Mutating a nanobody against a bacterial HU protein

The target, a bacterial DNA-binding protein of the HU family: MNKAELADALAERTNLPRKDSRAAVEALFDPETGLIAQALQRGEKVSLTGFGTFEVRERKARTARNPRTGMTIEVPATRAAAFRPGKGLKDGIARR

The starting nanobody, numbered sequentially rather than by an antibody scheme: QVQLQESGGGLVQPGGSLRLSCAASGSVSFIIMMGWYRQVPGKERELVATITSRGKPLFADSARGRFTISRGNAKNTVYLQMNNLKPEDTAVYYCWSLALSSSLISTWGQGTQVTVSS

Predicted starting complex, target first:
């Protein structure tokens, strides 16, 4: 299921016009200007009770030793978007 | 929980203008879109105009070209500017919001009467 298919399904469930449902999906999920992306860019989490949490995970820069060569290597800092599934979502999937 | 407070309805002559306003309060962090529906007695509510959190306005065909929808400085306020009003625009106008909290929730205002009559 892609964004267009999701929007069509949303329109059927909400009785919104298809244009409005597509605009709602973009308002949520657009990677630059959507509500979720904007919250993550500010360092905030998006928590949907029972479903899960969108968040940014950071790993600080550090040094490590290559176990094969013994040489010291630098591991740069990273930031990544992540989703942590909630109990309701996990339980529903496991019950299938 | 979102609460909606409408204002701006009233009586106006054909060809006249009105501006409706709606302020959202409460749990407003993830309002996806806000807008206006209208209802004539004996008919179902019909969509008039919406605006998303990104500022994109969408209009029903009956409203296109005569109405504009905008967001206030506080983002949780929307305005419907209605120009060149016709008797067919007579209805109760309801503010509406779609928000994401623990689920997808629609919220309605109490409605404001717009009457277009000479």
């Amino acid at each position: 299921m892609n964004k267009a298919e999701l929007a069509d399904a949303l329109a059927e469930r909400t009785n919104l016009p298809r244009k409005d449902s597509r605009a709602a999906v973009e308002a949520l999920f657009d990677p630059e200007t959507g509500l979720i992306a904007q919250a993550l860019q500010r360092g905030e989490k998006v928590s949907l009770t029972g479903f899960g949490t969108f968040e940014v995970r950071e790993r600080k820069a550090r040094t490590a030793r290559n176990p094969r060569t013994g040489m010291t290597i630098e591991v740069p800092a990273t930031r990544a978007a992540a989703f942590r599934p909630g109990k309701g979502l996990k339980d529903g999937i496991a019950r299938r | 929980q979102v609460q909606l407070q409408e204002s701006g309805g009233g009586l106006v002559q054909p060809g006249g203008s009105l501006r409706l306003s709606c302020a959202a309060s409460g749990s407003v962090s993830f309002i996806i879109m806000m807008g206006w529906y209208r209802q004539v007695p004996g008919k179902e509510r019909e969509l008039v105009a919406t605006i998303t959190s990104r500022g994109k306005p969408l209009f029903a065909d009956s409203a296109r070209g005569r109405f504009t929808i905008s967001r206030g400085n506080a983002k949780n306020t929307v305005y419907l500017q209605m120009n060149n009003l016709k008797p067919e625009d007579t209805a109760v106008y309801y503010c509406w919001s779609l928000a994401l909290s623990s689920s997808l929730i629609s919220t309605w205002g109490q409605g404001t009467q717009v009457t277009v009559s000479s």

The target offers a helical surface, with charged Lys19 and Asp20 beside nonpolar Ala23, Ala24, Ala27, Leu28 and Leu35, and a strand carrying Val46 and Leu48. All three of the nanobody's binding loops, CDR1 to CDR3, reach this site. Every structure and effect on binding here is computed, not measured. Mutations are always in the binder.

1. Arg54 to Ile with Leu58 to Val: good idea or bad idea for binding? Result: Bad idea; predicted binding drops. In CDR2, Arg54 lies against target Glu26 and Ala27 and hydrogen-bonds to Thr33, while Leu58 meets target Lys19 and Asp20. Ile cannot make that bond, but the mutant has no reliable pose to show whether this matters.

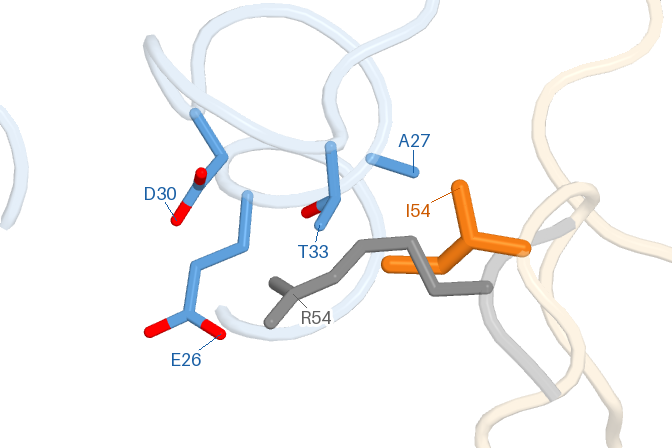
Arg54 to Ile near target Glu26, Ala27 and Thr33, with the old side chain gray, the new one orange and target residues blue. Only one of the repeated predictions is pictured each time, with dashes for its possible hydrogen bonds; the text goes by what most predictions agree on, which may be fewer bonds.

2. Will Phe30 to Ile with Trp96 to Ile let the binder engage the target more strongly? Result: No, less strongly, the prediction says. Phe30 in CDR1 covers target Leu35 and Val46, and Trp96 in CDR3 covers target Leu16. Smaller side chains may leave gaps, though their placement is uncertain.

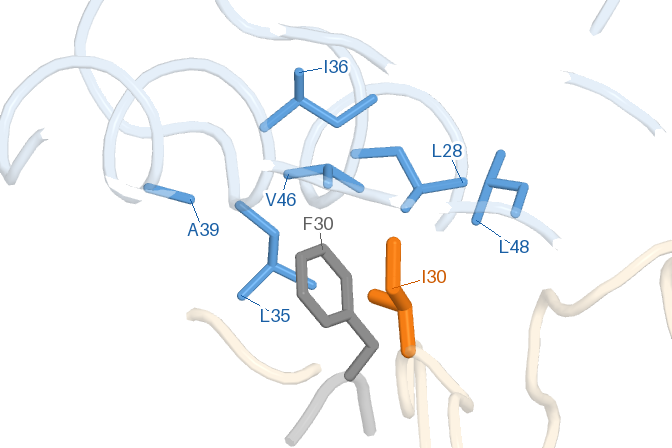
Phe30 to Ile near target Leu35 and Val46.

3. Is Thr50 to Ala with Ser53 to Arg predicted to improve on the best design so far? Result: No, a large step backward. Ala gives up Thr50's hydrogen bond to target Asp20, and Arg brings bulk and charge to a CDR2 position touching target Leu35. Either could disrupt the fit.

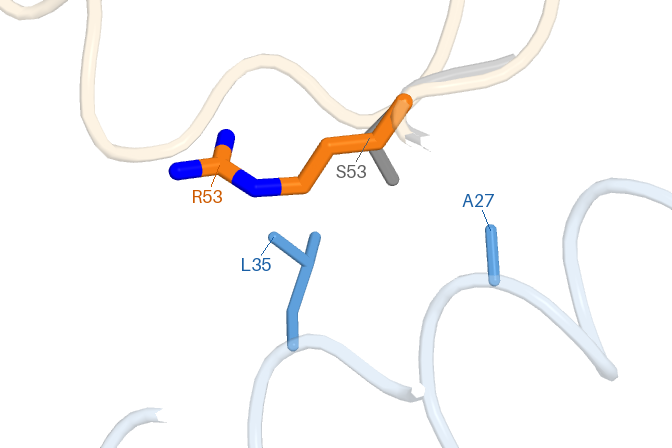
Ser53 to Arg, overlaid on the earlier pose, near target Ala27 and Leu35.

4. Met33 to Arg with Leu100 to Phe: good or bad for binding? Result: Bad; predicted binding drops sharply. Met33 in CDR1 rests on target Asp20 and Ala24, and Leu100 in CDR3 on target Leu48. Arg might pair with Asp20, but burying its charge beside alanine could cost more. No dependable pose emerges to settle this.

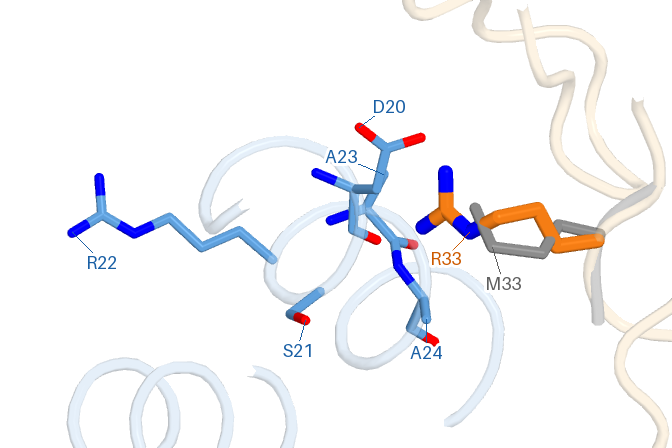
Met33 to Arg, overlaid on the earlier pose, near target Asp20 and Ala24.

5. Will Phe30 to Trp with Arg54 to Thr strengthen the binder's hold? Result: No, a weaker hold is predicted. Trp may crowd target Leu35 and Val46, and Thr is probably too short to copy Arg54's bond to target Thr33. The new contacts are unresolved.

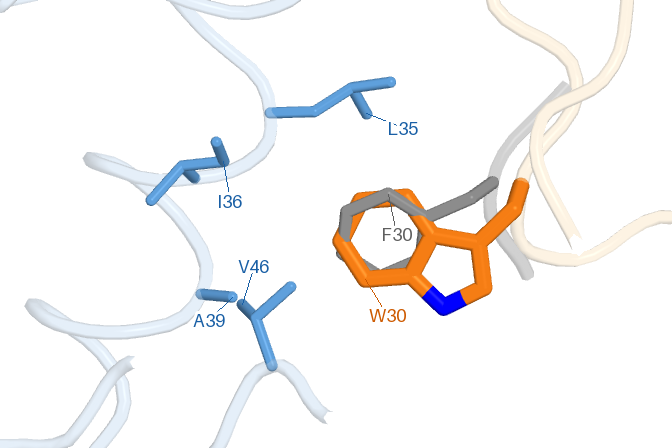
Phe30 to Trp near target Leu35 and Val46.

6. Is Thr52 to Val with Arg54 to Lys expected to be an improvement? Result: No, a big step backward. Thr52 in CDR2 sits against target Ala23. Val keeps its shape without the hydroxyl, and Lys keeps Arg54's charge near target Glu26. The old contacts do not explain so large a loss from such conservative mutations.

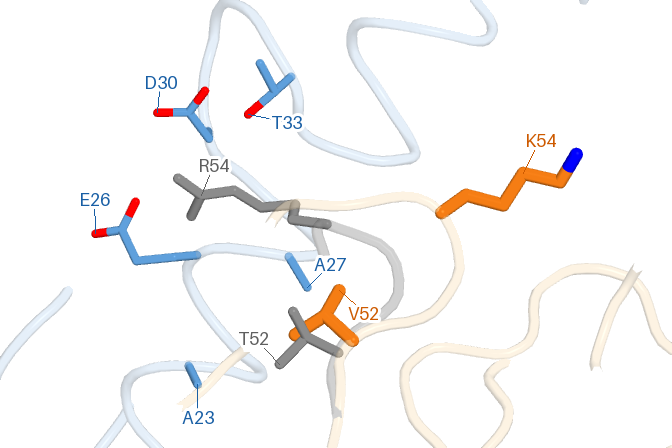
Thr52 to Val and Arg54 to Lys, overlaid on the earlier pose, near target Ala23, Glu26 and Thr33.

7. Met33 to His with Leu98 to Met: good idea or bad? Result: Bad idea; modelled binding falls steeply. Leu98 in CDR3 only grazes target Leu16 and Ala24, whereas Met33 is well seated. Like Arg, His is more polar than Met and may suit target Ala24 poorly, though neither is tested alone.

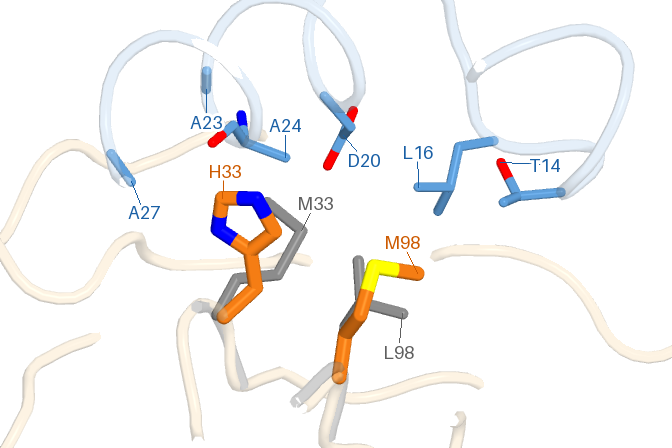
Met33 to His and Leu98 to Met, overlaid on the earlier pose, near target Leu16, Asp20 and Ala24.

8. Will Phe30 to Glu with Leu104 to Ser make the binder engage more strongly? Result: No, far less strongly in the model. Glu would put a charge against the target's oily Leu35 and Val46, a plausible penalty. Ser also strips a nonpolar group from CDR3, where Leu104 brushes target Leu10.

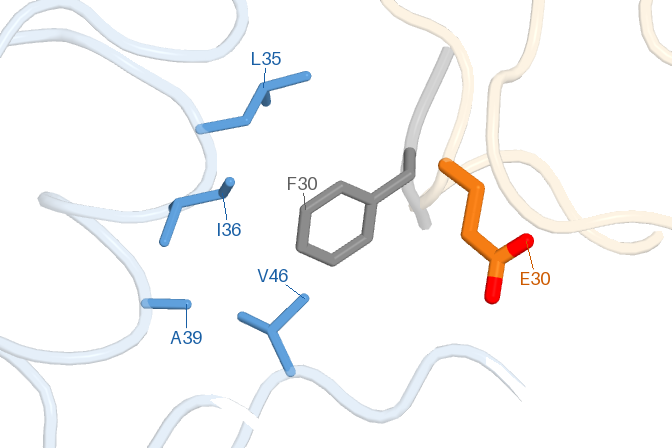
Phe30 to Glu, overlaid on the earlier pose, near target Leu35 and Val46.

9. Is Phe30 to Met with Leu98 to Tyr predicted to beat the best design so far? Result: No, it falls far behind. Met stays nonpolar, matching target Leu35 and Val46, while Tyr's ring might crowd target Leu16 and Ala24. This mutant cannot be placed reliably, and the two effects cannot be separated.

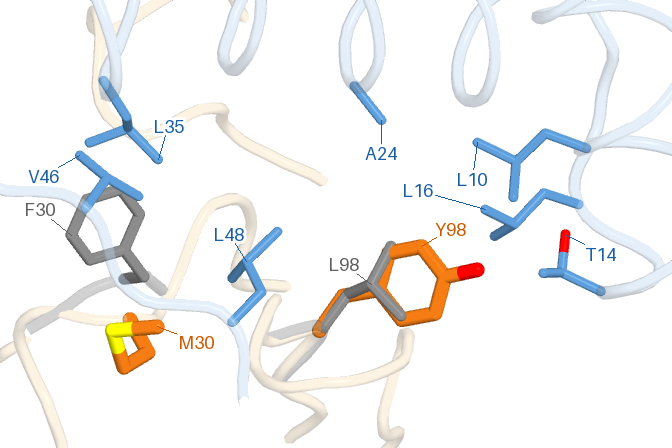
Phe30 to Met and Leu98 to Tyr, overlaid on the earlier pose, near target Leu16, Ala24, Leu35 and Val46.

10. Phe30 to Met with Arg54 to Val: good or bad for binding? Result: Good; predicted affinity rises, and both mutations carry forward. Met30 keeps the contacts with target Leu35 and Val46. Val54 loses the hydrogen bond and only skims target Thr33, so that bond appears dispensable, although the contacts do not explain the gain. Mutant 9 shares Met30, so the difference between them lies in Val54, Tyr98 or both.

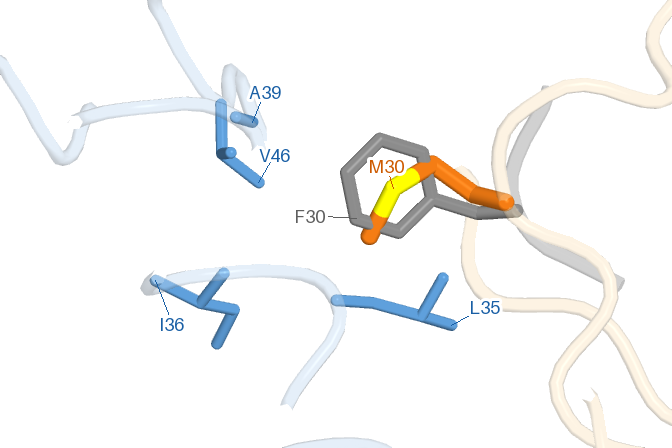
Phe30 to Met near target Leu35 and Val46.

11. Will Ile32 to Thr with Ser101 to Ile tighten binding? Result: No, binding is predicted to be much weaker. Ile32 in CDR1 nestles against target Ala24 and Leu28, where a smaller, polar Thr probably fits less well. Ser101 in CDR3 hardly reaches target Leu48, and Ile's effect there is unknown.

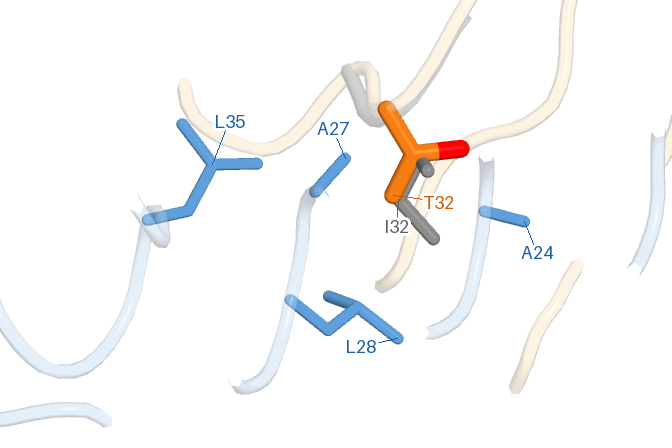
Ile32 to Thr near target Ala24 and Leu28.

12. Is Leu58 to Phe with Leu104 to Phe a predicted improvement? Result: No, a major setback. In the best design so far, Leu58 leans on target Asp20 and Leu104 on target Leu10. Rigid rings may not fit these spaces, and Phe offers Asp20 no hydrogen bond.

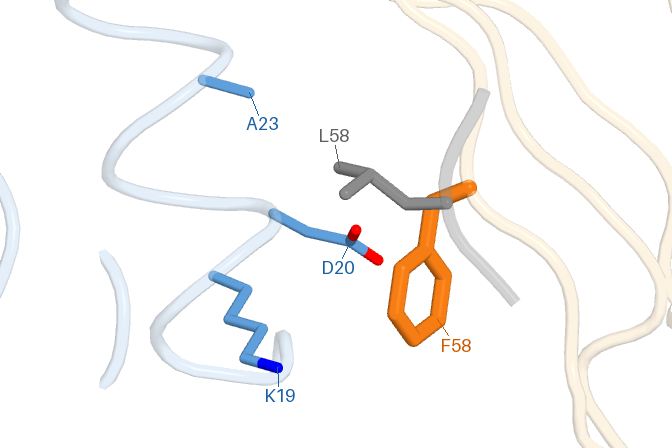
Leu58 to Phe near target Lys19 and Asp20.

13. Lys56 to Phe with Ser102 to Leu: good idea or bad? Result: Bad idea; computed binding drops sharply. Lys56 in CDR2 and Ser102 in CDR3 make only glancing contact with target Ala23 and Thr49, respectively. Such slight contacts leave the loss unexplained.

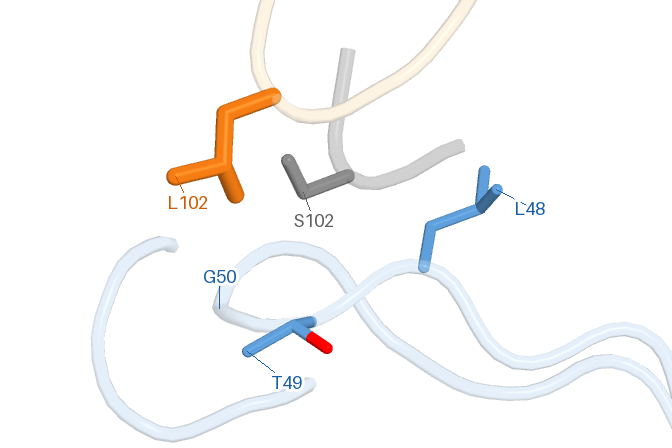
Ser102 to Leu near target Leu48 and Thr49.

14. Will Ile32 to Thr with Leu100 to Asp let the binder engage more strongly? Result: No, far less strongly, by prediction. Ile32 and Leu100 both touch target Leu28, and Leu100 also covers Leu48. A hydroxyl and a charge probably suit this greasy patch badly. Thr32 also appears in mutant 11, so Asp cannot be singled out.

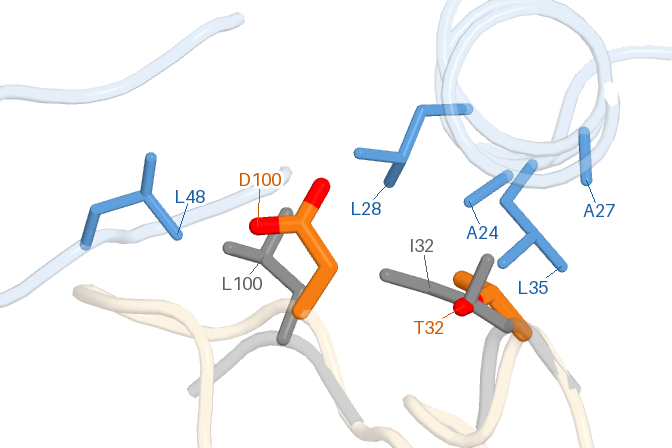
Ile32 to Thr and Leu100 to Asp, overlaid on the earlier pose, near target Ala24, Leu28 and Leu48.

15. Is Ser53 to Ala with Leu58 to Asn predicted to improve on the best design so far? Result: Yes, an improvement, and both mutations stay. Ala53 keeps the contact with target Leu35, without a hydroxyl. Position 58 shifts from target Asp20 to Lys19, a charged neighborhood that may favor an amide. Binder Met33 also gains target Ala23, and binder Thr52 and Val54 gain Ala27, suggesting closer seating on the helix. The credit belongs to the pair.

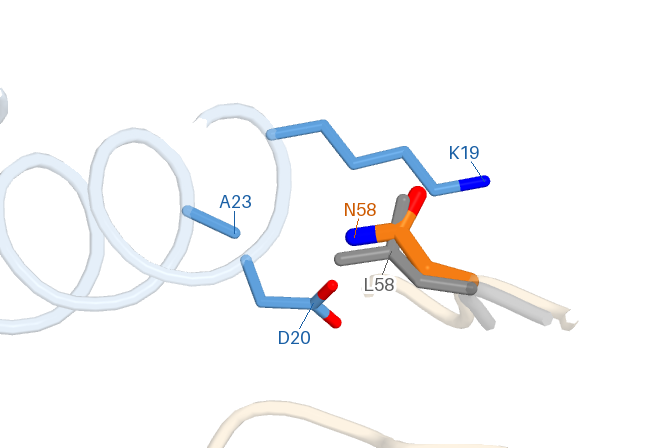
Leu58 to Asn near target Lys19 and Asp20.

16. Ile32 to Tyr with Asn58 to Gln: good or bad for binding? Result: Bad; predicted binding plunges. Tyr may be too bulky for Ile32's place against target Ala24 and Leu28. Gln keeps the amide but lengthens its reach, possibly spoiling the fit beside target Lys19. Neither has a trustworthy position in the model.

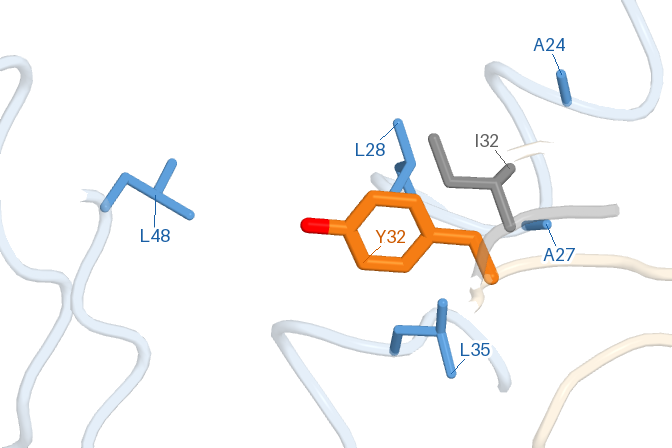
Ile32 to Tyr near target Ala24 and Leu28.

17. Will Phe59 to Arg with Leu100 to Trp let the binder engage more strongly? Result: Yes, more strongly in the prediction, and both are kept. In CDR2, position 59 loses a backbone hydrogen bond to target Lys19 and now just grazes it. Trp100 leaves target Leu28 but keeps Leu48, adds Phe51 and hydrogen-bonds to the backbone of Thr49. Its broad ring and NH group plausibly explain the gain, though Arg59 may contribute.

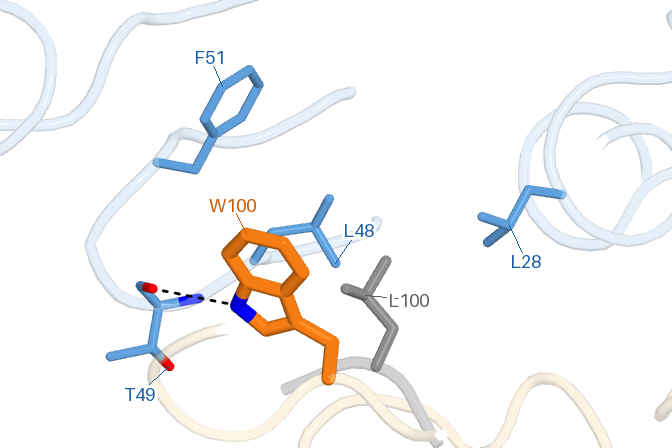
Leu100 to Trp near target Leu28, Leu48, Thr49 and Phe51.

Mutant 17 is the best design overall, carrying Met30, Ala53, Val54, Asn58, Arg59 and Trp100. It is predicted to bind far better than the starting nanobody, with moderate confidence in its interface.

Its sequence: QVQLQESGGGLVQPGGSLRLSCAASGSVSMIIMMGWYRQVPGKERELVATITAVGKPNRADSARGRFTISRGNAKNTVYLQMNNLKPEDTAVYYCWSLAWSSSLISTWGQGTQVTVSS

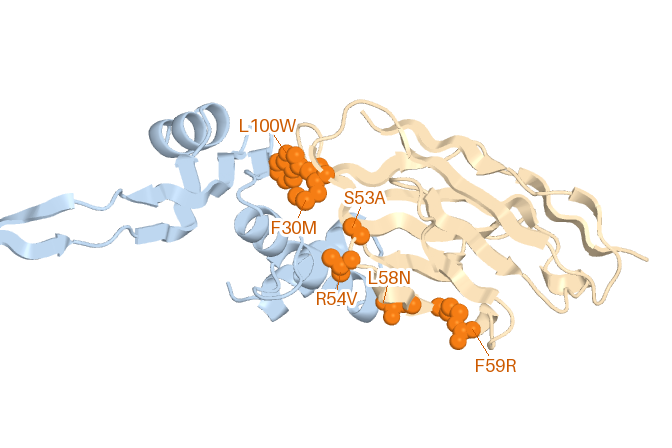
The final complex, with the target pale blue, the binder pale orange and side chains that differ from the start as orange spheres.

What does this target want from a binder? The predictions favor nonpolar side chains of fitting size over its hydrophobic surface: binder Met30 on target Leu28 and Leu35, Ile32 on Ala24 and Leu28, Met33 on Ala23 and Ala24, and small Ala53 and Val54 around Leu35. Binder Thr52 covers target Ala23 and Ala27. At the edges, binder Leu47 meets target Pro17, Trp96 meets Leu16, and Trp100 spans Leu48 and Phe51.

The predictions also favor short polar side chains at the polar spots. Binder Thr50 and Asn58 hydrogen-bond to target Asp20, and binder Ser29 to target Thr49 and the backbone of Ser47.

They argue against charge at binder positions 30, 33, 53 and 100, against making Ile32 polar or bulky, and against adding rings at lightly touching positions such as 56 and 98. Because every mutant pairs two mutations, these preferences for single positions remain inferences.